Biochemist: How does a small protein grip a surface where charged side chains and exposed backbone are mixed with a few aromatic rings? That is the problem at this site on an ASCH domain-containing protein from Nonomuraea.

The target sequence is: MWGRIDGLRVLELGMPGEQRIWLTDLVLSGAKTATAGLLELDYVAEGEPLEHVGERLVLVNDGGSRAALVEVVGVEQVPFGAVSWEFAQAEGEGFRSVGHWREVHGRYWAGLGHEVTDSSTVVCLTFRLVTPG

The starting minibinder, 88 residues long, is: RLSKLSDDSPYLFLNLVLEGDNVRWHAQLWDKDYNPIPGRGVVPVSEVDKLIEELKELAKEELGGEPEEVEVEPKSENLLTITYEVKN

Folding the sequences together gives this model.
């Protein structure tokens, strides 16, 4: 079950530590406007519904404190093998291709103990910063 | 979609974020197997050229080739993204 701050669901990016600091800073800069979750891991196993367009989430720092609010602007369920280049670019991490995106995400989820296949359902979340500063 | 690629060449991905008199930067050195080496920091605007040269030297050392600028993208008024492809 995901955390809540002020009744809003928490958005945690990546693994705690340097990766979370990195990815959170990318959102704060405006470079990152998208993130990917796994339906089975991040939603079904957690008992959490999908986000909805207009939902506000609390982006948190590595220590769990509030970094910003984001507003969901898109939610799509997409097979892992069909994630688009446009989405991969919106992640803001400098992926050079969909293949690069797949390799990084496959390794990330495998490191969490989850083997993905082309038919695994990815939740492609797009968002905007509400008020960082 | 515009193609900017050569095949699986290593590259340096750099974000420069203007914050007043300072630039916040985030970099990833990506090798040919997509292993990343991250970097981040803040420098005064006057030191951005020096920072870029230092990152290009690090890319030369870590990725084994000469960095060549292949893309410069002003993503917003305060955010500039630069990609250097590393060729040997």
């Amino acid at each position: 079950m995901w955390g809540r701050i002020d009744g809003l669901r928490v958005l945690e990016l990546g693994m705690p530590g340097e990766q979370r600091i990195w990815l959170t800073d990318l959102v704060l800069s405006g470079a990152k406007t998208a993130t990917a979750g796994l339906l089975e891991l991040d939603y079904v196993a957690e008992g959490e519904p999908l986000e909805h367009v207009g939902e506000r989430l609390v982006l948190v720092n590595d220590g769990g404190s509030r970094a910003a609010l984001v507003e969901v602007v898109g939610v799509e369920q997409v097979p892992f093998g069909a994630v688009s280049w446009e989405f991969a670019q919106a992640e803001g991490e400098g992926f050079r291709s969909v293949g690069h995106w797949r390799e990084v995400h496959g390794r990330y989820w495998a490191g969490l103990g989850h083997e993905v296949t082309d038919s695994s359902t990815v939740v492609c979340l797009t968002f905007r910063l509400v008020t960082p500063g | 979609r515009l193609s900017k690629l050569s095949d699986d060449s290593p590259y340096l991905f750099l974000n420069l974020v203007l914050e007043g008199d300072n630039v916040r930067w985030h970099a990833q050195l990506w090798d040919k197997d997509y292993n990343p080496i991250p970097g981040r920091g803040v420098v005064p605007v006057s030191e951005v050229d020096k920072l870029i040269e230092e990152l290009k030297e690090l890319a030369k050392e870590e990725l084994g080739g000469e960095p060549e600028e292949v893309e410069v993208e002003p993503k917003s008024e305060n955010l500039l993204t630069i990609t250097y492809e590393v060729k040997n």

Structural biologist: It has to cover the rings while replacing the hydrogen bonds that polar groups make with water. All structures and binding effects here are computed, and none is measured.

Biochemist: Take the binder swap R1Q. Arg1 sits in a loop with no steady hold on the target.

Structural biologist: The modelled interface improves, making this variant the current lead. Gln1 rests against target Ser97. A neutral side chain may be easier to accommodate near target Arg96 than another positive charge.

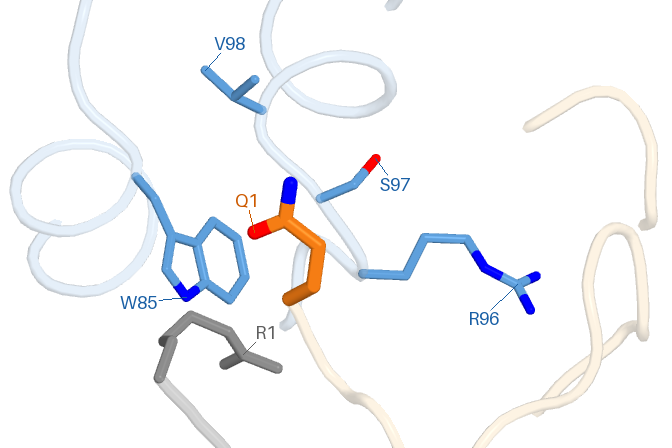
R1Q near target Trp85, Arg96 and Ser97, with the old side chain gray, the new one orange and target residues blue. Dashes in these pictures mark polar contacts in a single prediction; the discussion ignores those that don't recur across predictions.

Biochemist: What about L5Y? In that same loop, Leu5 lies against target Arg96.

Structural biologist: That is predicted to weaken binding. Tyr5 finds no lasting partner, and binder Gln1 leaves target Serine 97. The larger ring may fit this loop poorly.

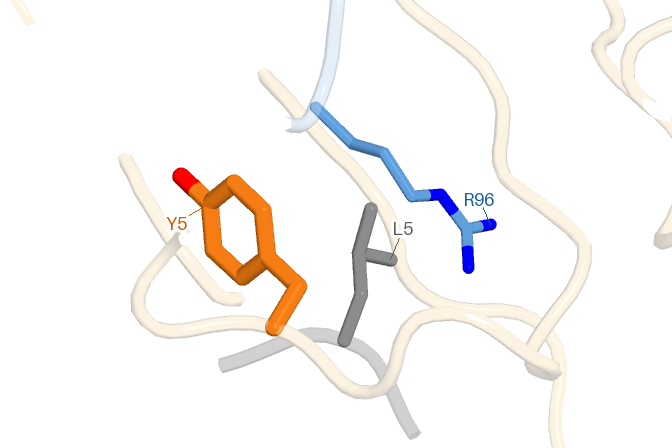
L5Y beside target Arg96.

Biochemist: And L2S/S9E? Both are loop positions: Leu2 grazes target Trp85, and Ser9 has a backbone hydrogen bond with target Arg96.

Structural biologist: Predicted binding is essentially unchanged, so neither swap is kept. Glu9 preserves the backbone bond, and Ser2 replaces Gln1 against target Ser97. Binder Ser3 and Gly39 gain hydrogen bonds to target Arg96 and Trp22, respectively, without evident benefit.

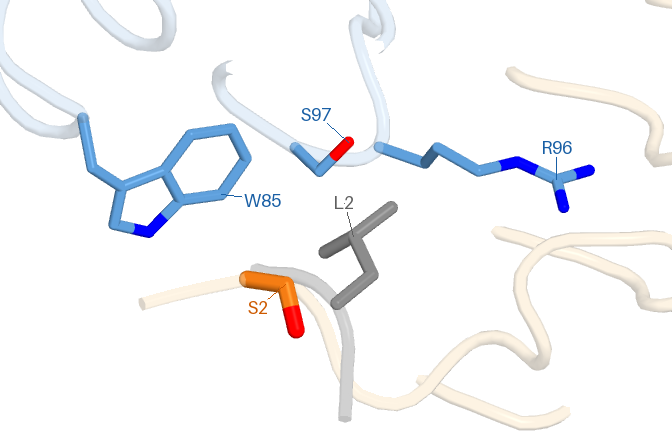
L2S with target Trp85, Arg96 and Ser97.

Biochemist: D33I changes a loop aspartate whose backbone bonds to target Arg107. What follows?

Structural biologist: A predicted loss. Ile33 meets target Glu103 and makes a backbone bond to target His100, but its neighbours suffer. Binder Tyr34 comes off target Arg96 and His100, and binder Asn35 loses its bond to Arg107. Aspartate probably supports the turn that positions them.

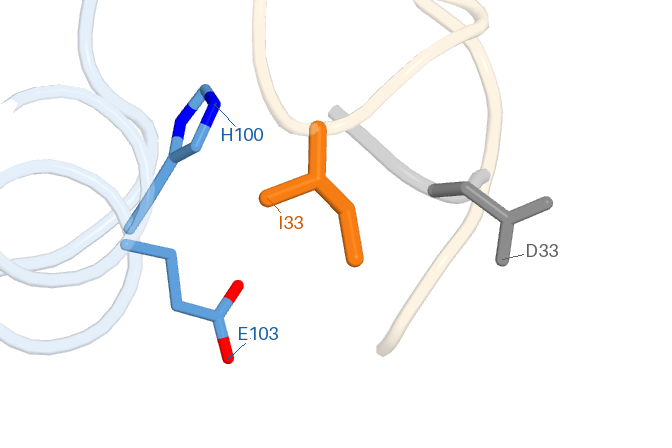
D33I with target His100 and Glu103.

Biochemist: L5P/L79F replaces the loop leucine on target Arg96 and a fifth-strand leucine on target Ala31.

Structural biologist: The modelled interface deteriorates. Phe79 still reaches Ala31, but Pro5 has no stable contact, and binder Gln1 and Val17 part from target Ser97 and Ser29. Proline may distort the loop, though either swap could be responsible.

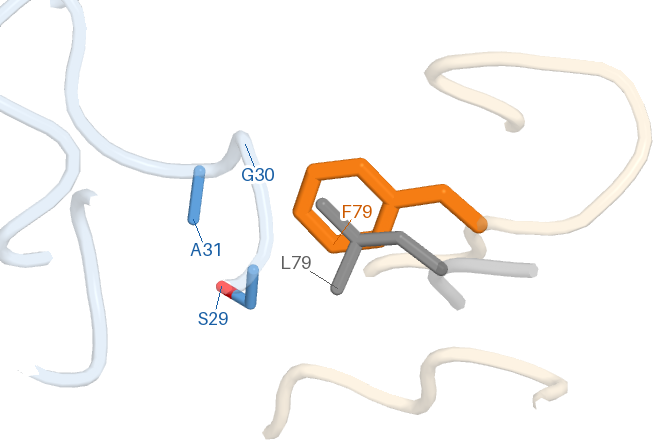
L79F near target Ser29, Gly30 and Ala31.

Biochemist: In the first strand, Phe13 covers target Glu93 and Gly94. How does F13D fare?

Structural biologist: It is predicted to impair binding. Asp13 only brushes Gly94. A flat ring can lie over the backbone that glycine exposes, whereas aspartate is short and is probably repelled by Glu93.

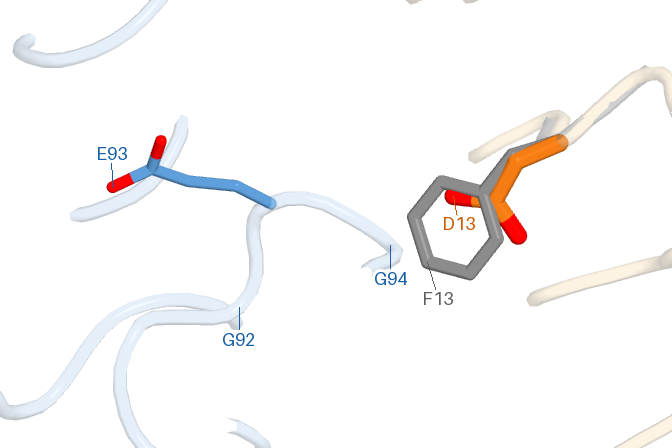
F13D beside target Gly92, Glu93 and Gly94.

Biochemist: L5H/S9A alters two loop residues that both touch target Arg96.

Structural biologist: There is little predicted difference, and the current lead stays. The binder shifts, and neither new residue holds a contact. Binder Ser6 and Tyr11 lose bonds to Arg96 and Gln1 leaves target Ser97, while Leu79 gains target Ser29. The shift may compensate, so Leu5 does not look indispensable.

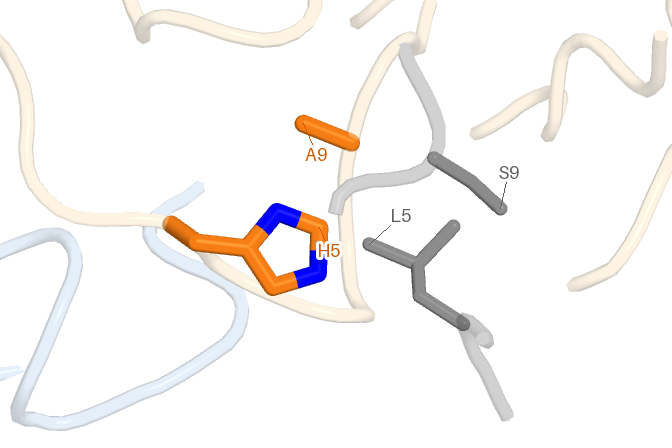
L5H/S9A, with no target residue close enough to be drawn.

Biochemist: What of L2D/W30S? Leu2 skims target Trp85, while Trp30, in the second strand, sits against target His100 and Val104.

Structural biologist: The predicted loss is large. The binder cannot be placed reliably, so there are no new contacts to interpret. Removing the broad indole is the likelier cause, but the paired swaps leave that unproven.

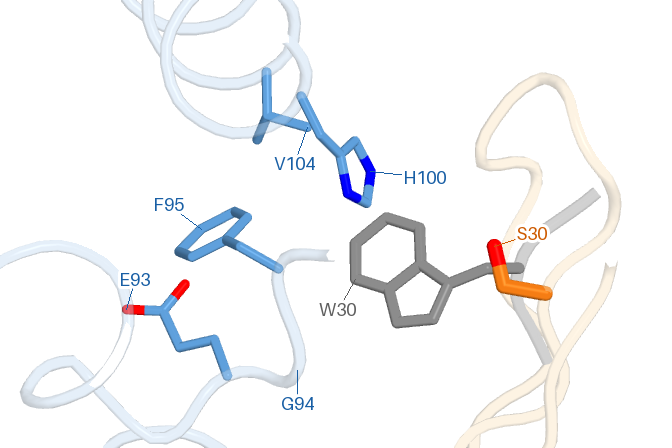
W30S with target Phe95, His100 and Val104.

Biochemist: Q1F/S9D changes the glutamine on target Ser97 and the serine whose backbone bonds to target Arg96.

Structural biologist: Predicted binding is reduced. Asp9 retains the backbone bond, while Phe1 settles nowhere on the target. A hydrophobic ring may suit this polar edge poorly, although Asp9 could contribute.

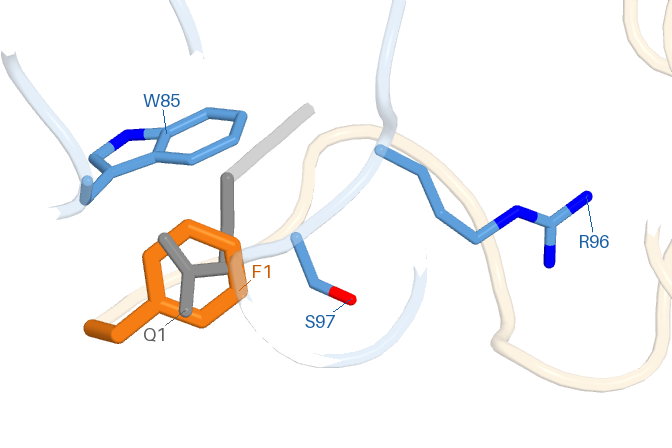
Q1F near target Trp85, Arg96 and Ser97.

Biochemist: In the third strand, neither Pro38 nor Gly39 has a consistent target contact. What does P38L/G39K do?

Structural biologist: It is predicted to strengthen binding, and both swaps join the current lead. Leu38 lies against target Trp22, and the Lys39 backbone hydrogen-bonds to that residue. Binder Arg40 gains a salt bridge with target Asp25 and binder Arg24 reaches target Ser29, though Phe13 slips off target Glu93. Replacing proline and glycine may make the strand more regular, but neither swap can be credited alone.

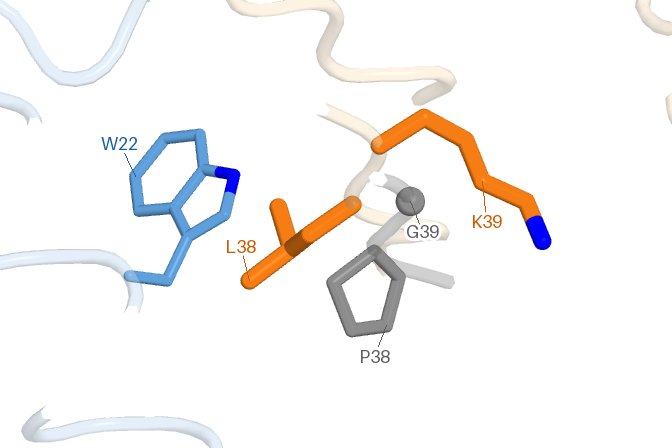
P38L/G39K beside target Trp22.

Biochemist: Then R24P? This second-strand arginine touches target Ser29 and forms a salt bridge with target Asp25.

Structural biologist: The result is a predicted loss. Pro24 keeps neither contact. The missing charge pair probably matters, and proline also lacks the amide hydrogen used in strand pairing.

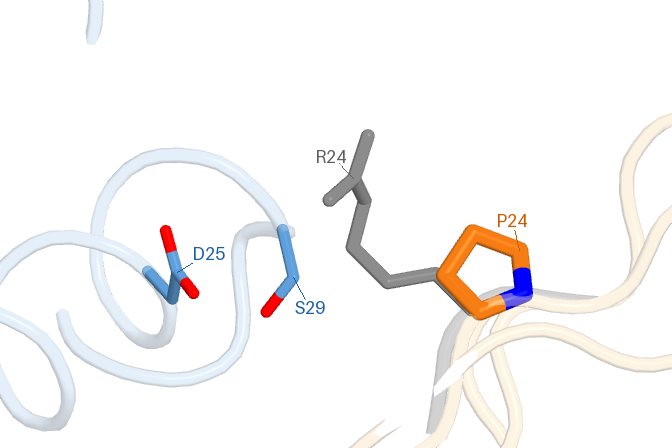
R24P with target Asp25 and Ser29.

Biochemist: Consider H26T/L38P. Second-strand His26 nestles among target Trp22, Asp25 and Leu26, hydrogen-bonding to Asp25, and binder Leu38 also touches Trp22.

Structural biologist: The modelled interface deteriorates sharply. Thr26 scarcely reaches Asp25 and Leu26, although Pro38 stays on Trp22. Binder Arg24 loses both its contacts, and Tyr34 loses its backbone bond to target Arg107. New contacts from binder Phe13 and Trp30 do not compensate. Threonine may be too short, with proline possibly adding strain.

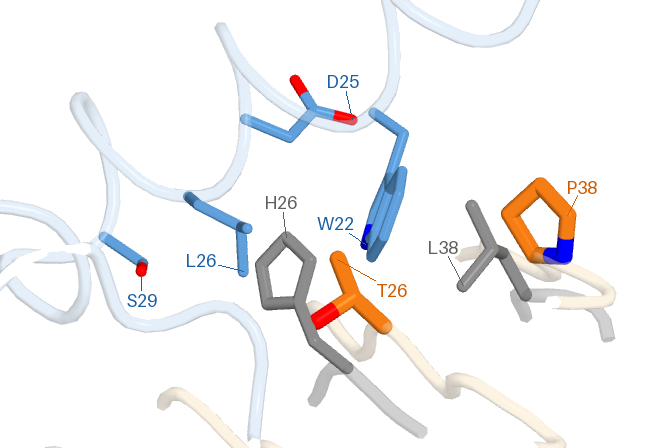
H26T/L38P near target Trp22, Asp25, Leu26 and Ser29.

Biochemist: And W30L alone? In the current lead, Trp30 spans target Phe95, His100 and Val104.

Structural biologist: Predicted binding stays about level, and tryptophan is retained. Leu30 touches only His100, and binder Tyr11 and Tyr34 each lose a contact with target Arg96. However, binder Phe13, Ala27 and Arg40 pick up target Glu93, Trp22 and Ile21, respectively. A smaller hydrophobic side chain seems adequate when the surroundings adjust.

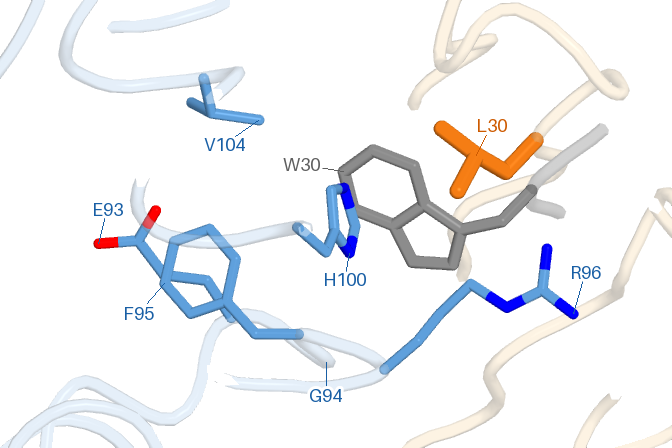
W30L with target Phe95, Arg96, His100 and Val104.

Biochemist: H26T/L38E again replaces the histidine bonded to target Asp25, now with glutamate for the leucine on target Trp22.

Structural biologist: Predicted binding is greatly reduced. Thr26 touches target Trp22 and Leu26, Glu38 stays on Trp22, and binder Arg40 gains target Ile21, but position 26 no longer bonds to Asp25. Suspicion falls on the shared H26T, although both variants also remove Leu38.

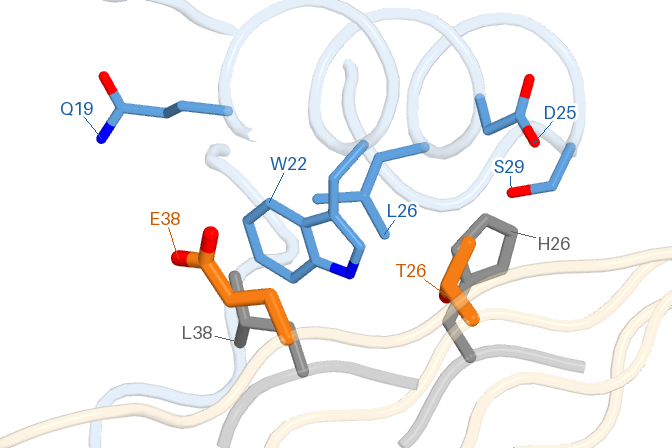
H26T/L38E near target Gln19, Trp22, Asp25 and Leu26.

Biochemist: L79E puts a charge where leucine meets target Ala31. What happens?

Structural biologist: A predicted gain, carried into the current lead. Glu79 still sits against Ala31, so the contacts do not explain it. Perhaps its methylenes preserve the packing while its carboxylate faces water.

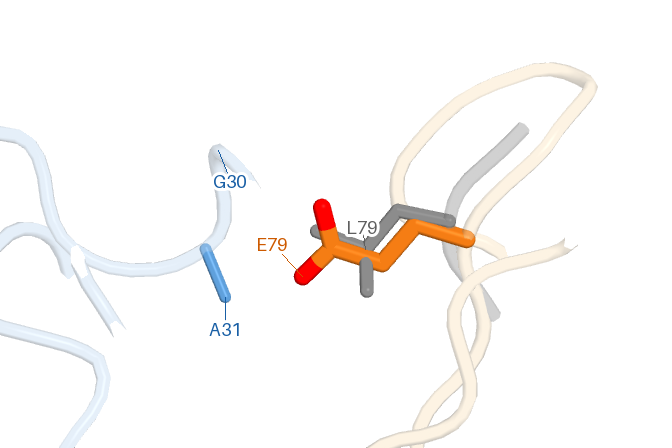
L79E beside target Gly30 and Ala31.

Biochemist: Q28N shortens a second-strand glutamine that touches target Trp22 and Glu93 and bonds to the Glu93 backbone.

Structural biologist: This is predicted to improve binding, and the swap is kept. Asn28 retains the Trp22 contact and the hydrogen bond. Binder Phe13 returns to Glu93, binder Trp30 bonds to that residue's backbone, and the binder's Ala27 backbone bonds to Trp22. The shorter amide may let the sheet settle closer.

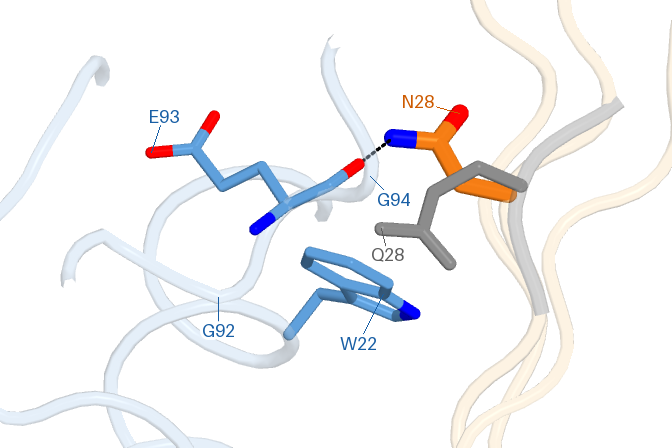
Q28N with target Trp22, Gly92, Glu93 and Gly94.

Biochemist: How about Q1E/V17A? Gln1 now rests on target Trp85 and Ser97, and first-strand Val17 just reaches target Ser29.

Structural biologist: The modelled interface is about as good as before, so the current lead stands. Glu1 keeps Ser97, and Ala17 sits against Ser29. Both positions appear to allow some variation.

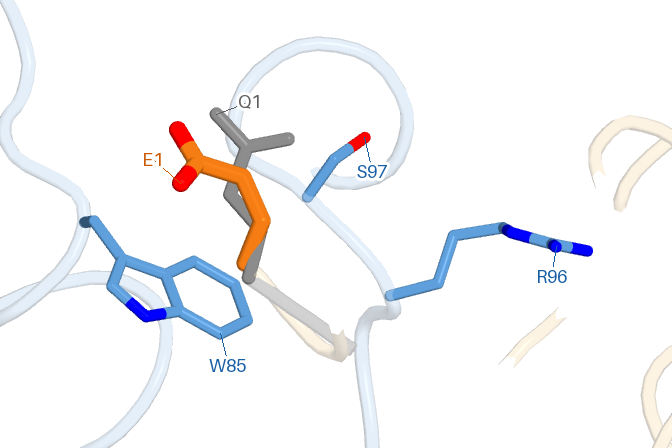
Q1E near target Trp85, Arg96 and Ser97.

Biochemist: And H26I? Binder His26 contacts target Trp22, Asp25 and Leu26, with hydrogen bonds to Asp25 and the Leu26 backbone.

Structural biologist: It is predicted to weaken binding severely. Ile26 touches all the same residues but makes neither hydrogen bond. As with the threonine variants, this suggests that packing cannot replace the well-placed nitrogens of the imidazole.

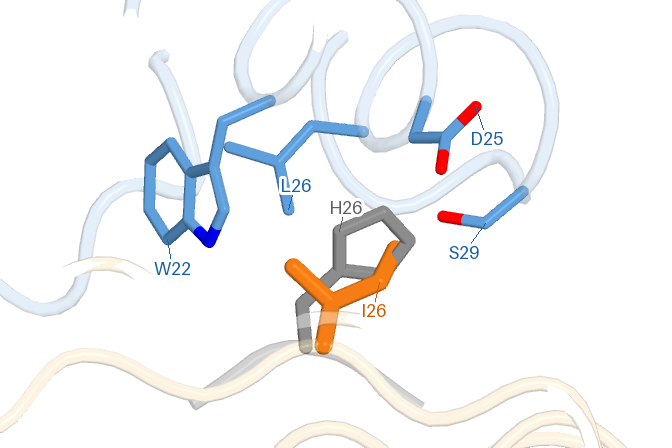
H26I with target Trp22, Asp25, Leu26 and Ser29.

Biochemist: Which design comes out best overall?

Structural biologist: The one carrying R1Q/Q28N/P38L/G39K/L79E. Its predicted binding is far better than that of the starting design, and its interface is modelled with confidence.

Its sequence is: QLSKLSDDSPYLFLNLVLEGDNVRWHANLWDKDYNPILKRGVVPVSEVDKLIEELKELAKEELGGEPEEVEVEPKSENELTITYEVKN

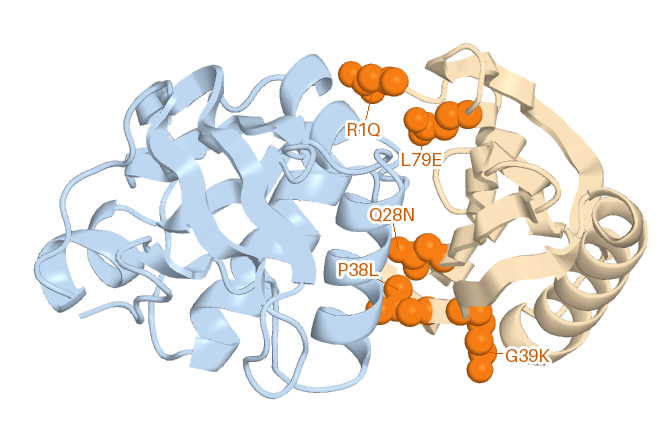
The final complex, with the target pale blue, the binder pale orange and side chains that differ from the start as orange spheres.

Biochemist: So what does this target want from a binder?

Structural biologist: Along the target helix bearing Trp22 and Asp25, the predictions favor hydrogen bonding combined with packing. Binder His26 is the clearest case, with binder Arg24 and Arg40 supplying positive charge around Asp25. Around Trp22, they favor the binder's short Asn28 amide and its Leu38 and Lys39 pair.

Across the target stretch from Glu93 to Val104, they favor cover from binder Phe13 and a sizeable hydrophobic residue at position 30, either tryptophan or leucine. Binder Tyr11 and Tyr34 also contact this region, though no variant replaces them. At the binder's edges, the preferences are a polar residue such as glutamine at 1, aspartate at 33 and glutamate at 79.

The predictions argue against isoleucine at binder position 26, proline at 24, aspartate at 13, isoleucine at 33 and tyrosine at 5. Threonine at 26 and serine at 30 also look risky, although each appears only alongside another swap.